Interviewer: The target is an SMI1/KNR4 family protein from Eubacteriales.

Target sequence: MNSDLRNLINQYENEHSFTHVTVSDKSINEFEKKLGVKLPEQYITFLKEYGHGGIAGVEVMGVGLTGRAIFVDETLDARKYGLPQNFVIIENVDEWQNCIDCNTGKIVSWDQSGYIKEENDCFDDYLKEQFEEALENLD

Starting minibinder sequence: MPKIGSKKSKALYRRISAEVREEMKKEAEAYIKQNGVSDAKKYILEYLEYNFRNRVARRLREVKEAQ

Designer: All structures and binding effects here are computed predictions, not measurements.

Interviewer: R14, in the binder's first helix, lies against target G57, V58 and Q130, hydrogen-bonds to Q130 and forms a salt bridge with E91. Suppose R14V were present. Would this become a poorer binder?

Designer: Yes, a far poorer one in the prediction, so the starting design remains the baseline. The mutant cannot be placed reliably on the target, probably because valine has neither arginine's reach nor its charge.

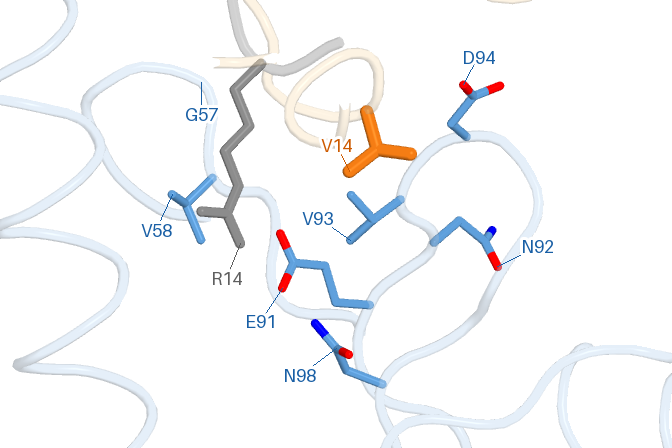
R14V overlaid on the baseline pose near target G57, V58 and E91, with the old side chain gray, the new one orange and target residues blue. Throughout, dashed lines are the polar contacts of just the one model drawn; the description keeps to bonds found in a majority of the models.

Interviewer: E49, in the binder's second helix, pairs with target R68 and touches I70. Briefly: E49D and binding?

Designer: No appreciable predicted effect, and the baseline keeps E49. Aspartate holds the R68 salt bridge without touching I70, suggesting that charge matters more here than length.

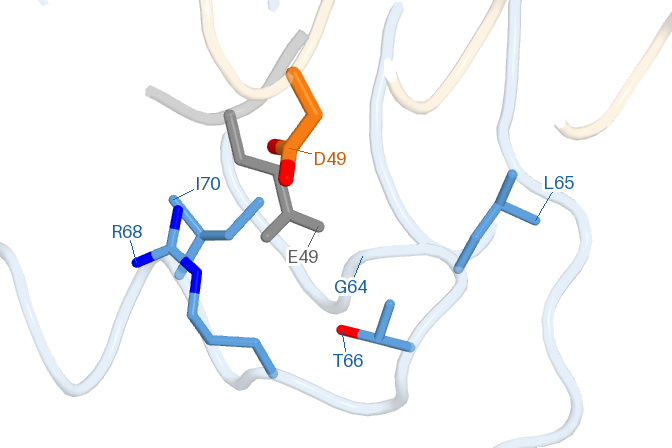
E49D beside target L65, R68 and I70.

Interviewer: Binder loop residue G5 only grazes target W96. How does G5H alter the interaction?

Designer: The predicted interaction is enhanced, and H5 joins the baseline. Histidine nestles against target W96, S109, W110, D111 and Y115, hydrogen-bonding to S109 and D111. Binder I4 gives up its contacts there, but a ring that both packs and hydrogen-bonds seems to suit this patch better.

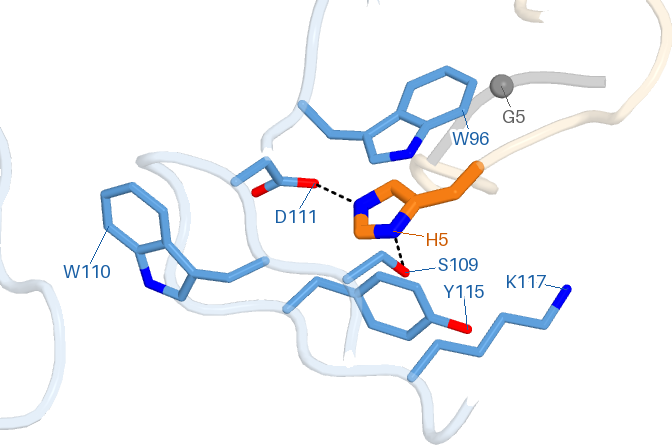
G5H among target W96, S109, D111 and Y115.

Interviewer: In the binder, first-helix K7 pairs with target E133, and second-helix I44 touches target H16. Does K7Y with I44T favor binding or disfavor it?

Designer: It strongly disfavors predicted binding, and neither is kept. No dependable bound arrangement emerges. Losing a positive charge or a hydrophobic contact could be responsible, but the pair doesn't separate them.

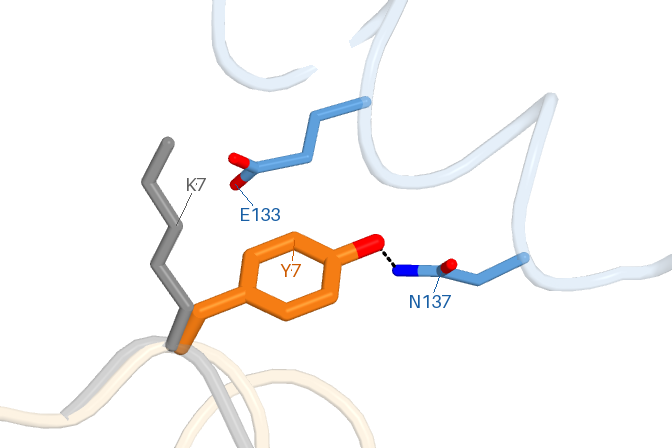
K7Y beside target E133 and N137.

Interviewer: S17, in the binder's first helix, rests against target G57. Does S17Q undermine what the baseline does well?

Designer: No, it keeps pace in the prediction, though S17 stays. Glutamine retains the contact and adds a hydrogen bond to the G57 backbone, a gain perhaps offset by restraining a longer side chain.

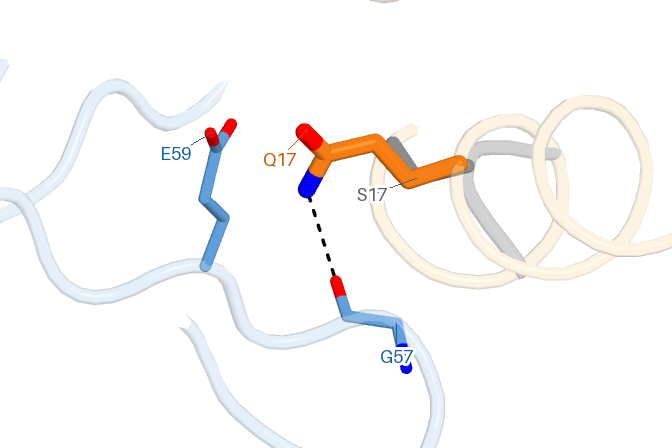
S17Q beside target G57 and E59.

Interviewer: The binder's first-helix Y13 touches target V93 and D94, while second-helix L48 has no consistent partner on the target. Suppose Y13H and L48I were present. Would the binder be poorer?

Designer: No, it is predicted to be better, and both enter the baseline. H13 keeps those contacts and hydrogen-bonds to the backbone of target N92 and D94, while binder R21 gains a salt bridge to target E59. I48 still makes no lasting contact, so histidine is the likelier contributor, though its effect isn't isolated.

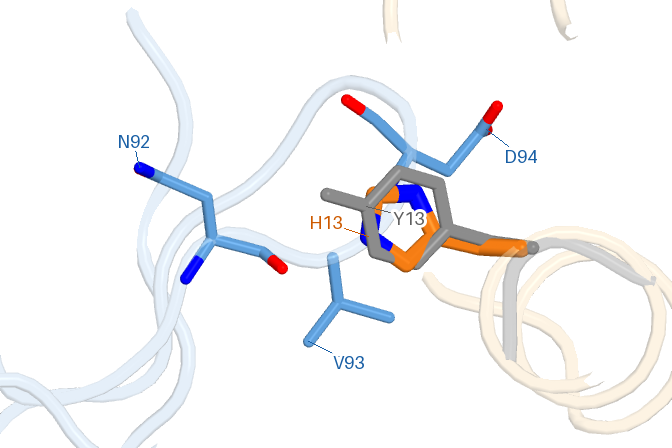
Y13H beside target N92, V93 and D94.

Interviewer: The binder's first-helix R15 hydrogen-bonds to target N137. Binder E49 now touches target G64 and I70, bonds to the L65 backbone and pairs with R68. Briefly: R15P plus E49R, and binding?

Designer: Severely impaired in the prediction, so both are dropped. The mutant finds no convincing placement. Proline may disrupt the helix, and arginine would face the like-charged target R68; either could suffice.

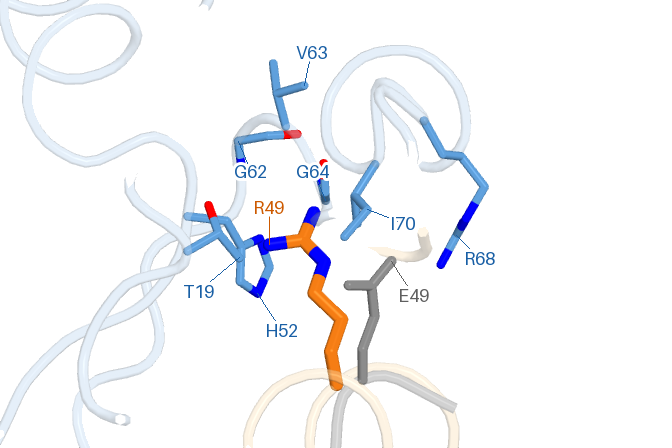
E49R overlaid on the baseline pose near target G64, R68 and I70.

Interviewer: Binder loop residue S6 just brushes target W96. How does S6R alter the interaction?

Designer: The modelled interaction is diminished, so S6 stays. Arginine lies against target W96 and Y115, hydrogen-bonds to S109 and forms salt bridges with D111 and E119. However, binder H5 loses its hold on W96 and S109, so the neighbors apparently compete for one patch.

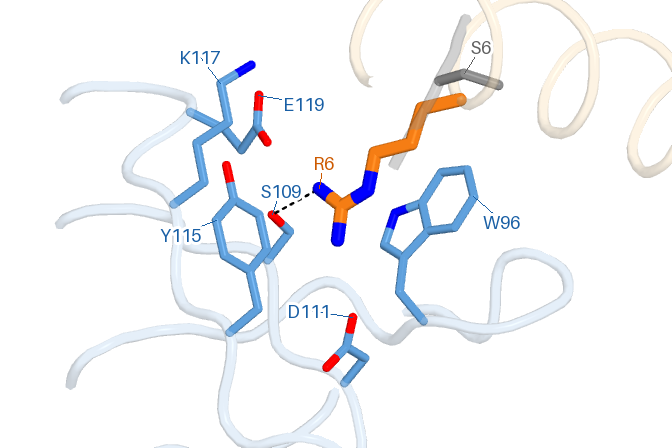
S6R among target W96, S109, D111, Y115 and E119.

Interviewer: Binder R14 now pairs with target E133 as well as keeping its original contacts. Does R14V favor or disfavor binding on this baseline?

Designer: It heavily disfavors predicted binding again, and R14 stays. No reliable complex appears, suggesting that the gains elsewhere cannot replace this arginine.

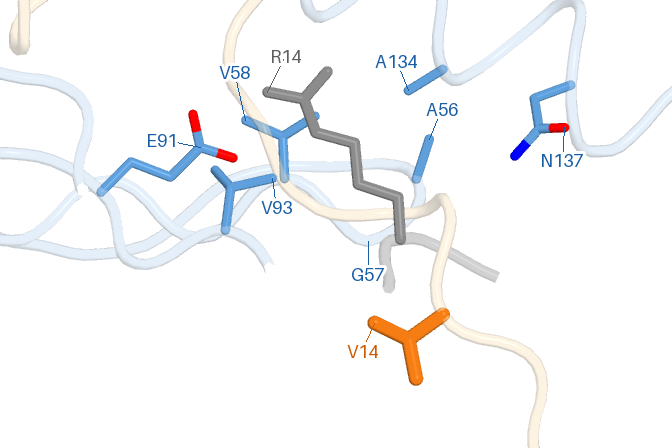
R14V overlaid on the baseline pose near target G57, V58, E91 and A134.

Interviewer: The binder's first-helix A18 touches target L138, and second-helix L60 touches target D94. Does A18G with L60F undermine the baseline?

Designer: Yes, predicted binding weakens, and neither is kept. G18 merely skims target G57, while F60 lies against target D94 and E95. Glycine may loosen the helix, or the aromatic ring may suit that acidic loop poorly.

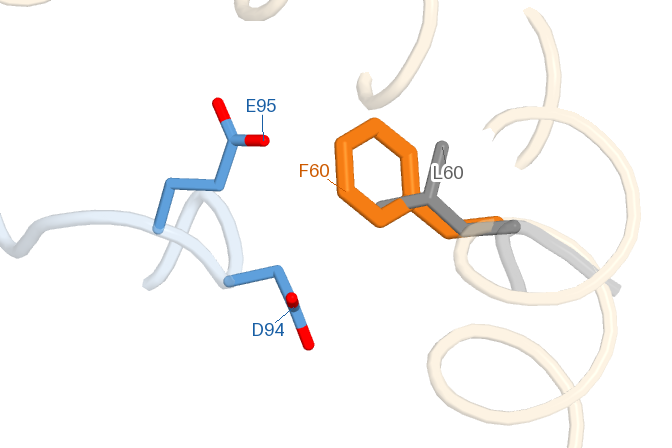
L60F beside target D94 and E95.

Interviewer: Binder H5 occupies the target's W96 patch, bonding to S109 and D111, and the binder's second-helix R53 pairs with target E74. Suppose H5L and R53L were present. Would the binder be poorer?

Designer: Yes, poorer by prediction, so the baseline stands. L5 touches only target W96, and L53 trades the salt bridge for contact with target M61. Both leucines sacrifice polar interactions, and either loss might explain the decline.

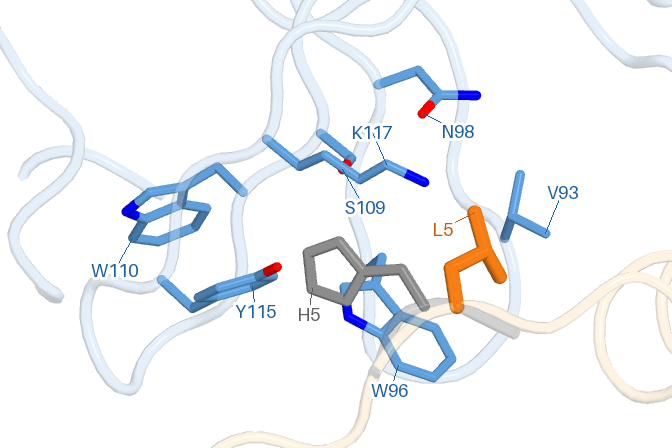
H5L among target W96, S109, W110 and Y115.

Interviewer: K41, in the binder's second helix, leans on target E15. Briefly: K41R and binding?

Designer: A predicted improvement, and R41 joins the baseline. It hydrogen-bonds to the backbone of target E15, F18 and T19. The charge is unchanged, so the benefit probably comes from arginine's broader array of hydrogen-bond donors.

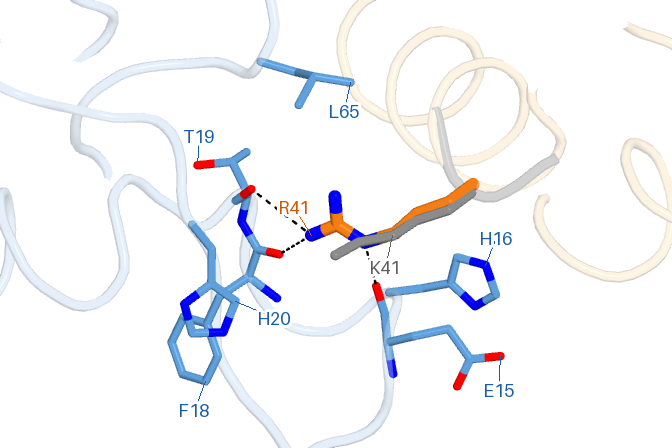
K41R beside target E15, F18 and T19.

Interviewer: The binder's first-helix K10 touches target V93 and W96, bonds to Q130 and pairs with E133. Its second-helix F52 rests on target E59. How do K10R and F52L together alter the interaction?

Designer: The computed interaction is enhanced, and both are carried forward. Each retains its partners, so their own contacts don't explain the gain. New hydrogen bonds involving backbone atoms link binder H5, S17 and R21 to target K117, G57 and S17, respectively, perhaps reflecting a subtly better fit.

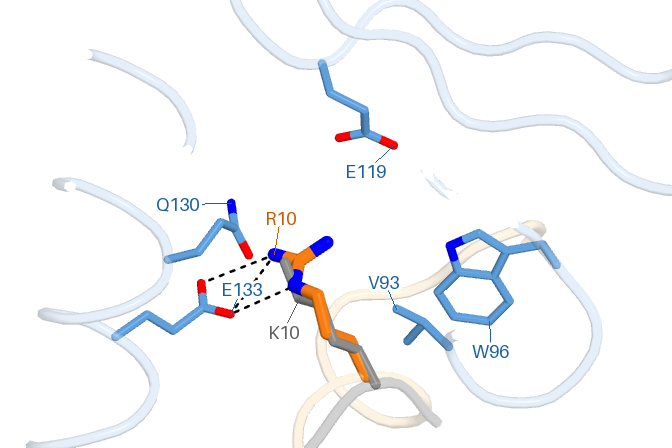
K10R among target V93, W96, Q130 and E133.

Interviewer: Binder R15 hydrogen-bonds to target N137, and the binder's second-helix K42 touches target L65. Does R15H with K42L favor binding or disfavor it?

Designer: Neither, it seems from the prediction, and the baseline is unchanged. H15 only brushes target N137 and D139, while L42 still meets L65. The N137 hydrogen bond therefore looks dispensable, at least in this pairing.

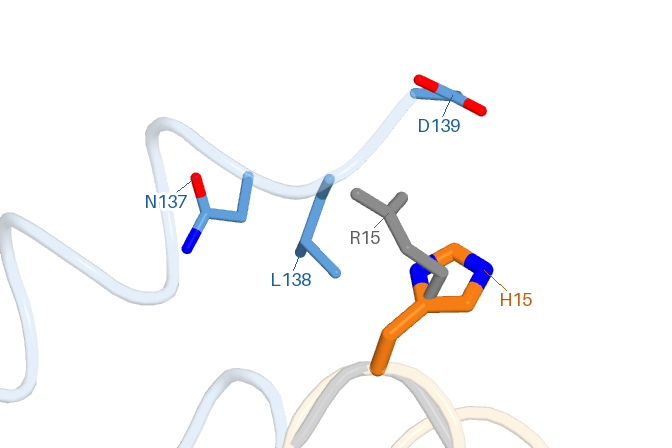
R15H beside target N137, L138 and D139.

Interviewer: Binder R14 still bridges target E91 and E133 and contacts G57, V58 and Q130. Does R14I undermine what the baseline does well?

Designer: Yes, predicted binding falls sharply, and R14 stays. Like valine, isoleucine yields no trustworthy placement. A somewhat larger hydrophobic side chain apparently cannot stand in for the salt bridges and hydrogen bond.

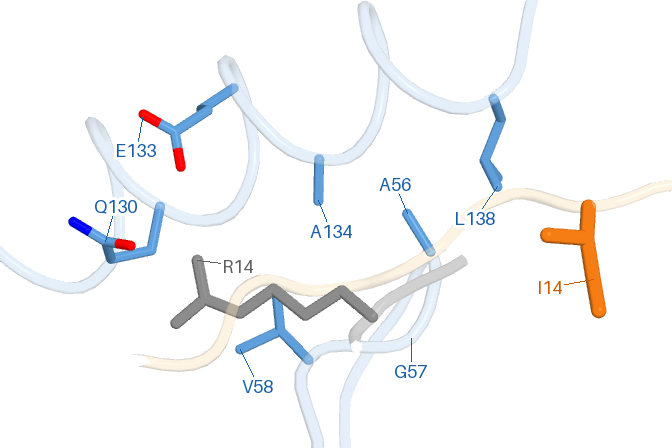
R14I overlaid on the baseline pose near target G57, V58, Q130 and E133.

Interviewer: Binder H13 bonds to the backbone of target N92 and D94, and the binder's second-helix L45 touches target H16 and L65. Suppose H13Q and L45A were present. Would the binder be poorer?

Designer: Yes, it is expected to be far poorer, and neither is kept. Q13 touches target V93 and D94 without the backbone bonds, and A45 reaches only L65. Binder R21 and E49 also lose bonds to the target backbone. Both helices seem to lose grip, though the blame can't be divided between the replacements.

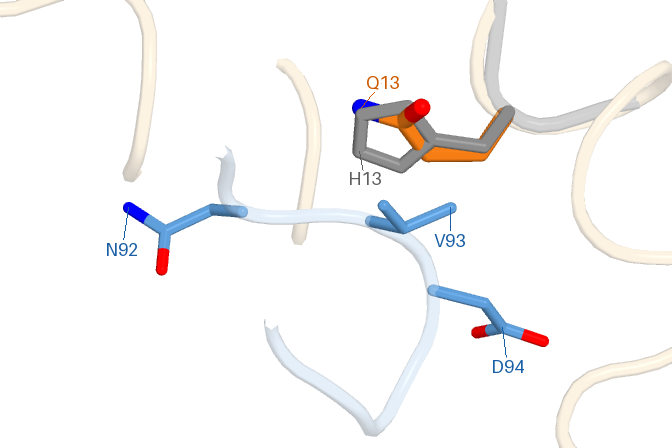
H13Q beside target N92, V93 and D94.

Interviewer: Which design comes out best overall?

Designer: The one carrying G5H, K10R, Y13H, K41R, L48I and F52L. It is predicted to bind far better than the start, with a confidently modelled interface.

Final sequence: MPKIHSKKSRALHRRISAEVREEMKKEAEAYIKQNGVSDARKYILEYIEYNLRNRVARRLREVKEAQ

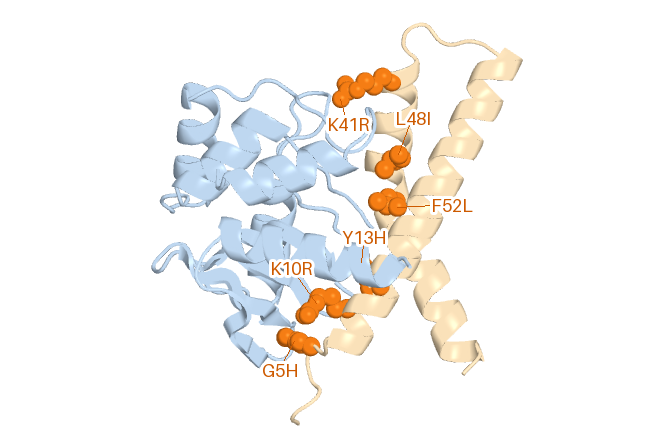
The final complex, with the target pale blue, the binder pale orange and side chains that differ from the start as orange spheres.

Interviewer: What does this target want from a binder?

Designer: The predictions most clearly favor arginine at binder position 14, reaching target E91, E133 and Q130. They also favor histidine at 5, for packing and hydrogen bonding around target W96, and arginine at 41, for the backbone of the target's E15 loop. At 49, either acidic side chain serves opposite target R68.

With less certainty, because the replacements come in pairs, they favor histidine at binder position 13 for backbone hydrogen bonds, arginine at 10 and 53 facing target E133 and E74, and leucine at 45 and 52 for packing.

They argue against valine or isoleucine at 14, and against an arginine at 6 that competes with binder H5. The paired mutants also suggest avoiding proline or glycine within the first helix, a positive charge facing target R68, and the combined loss of binder K7 and I44. Added contacts appear to help only when they outweigh those they displace.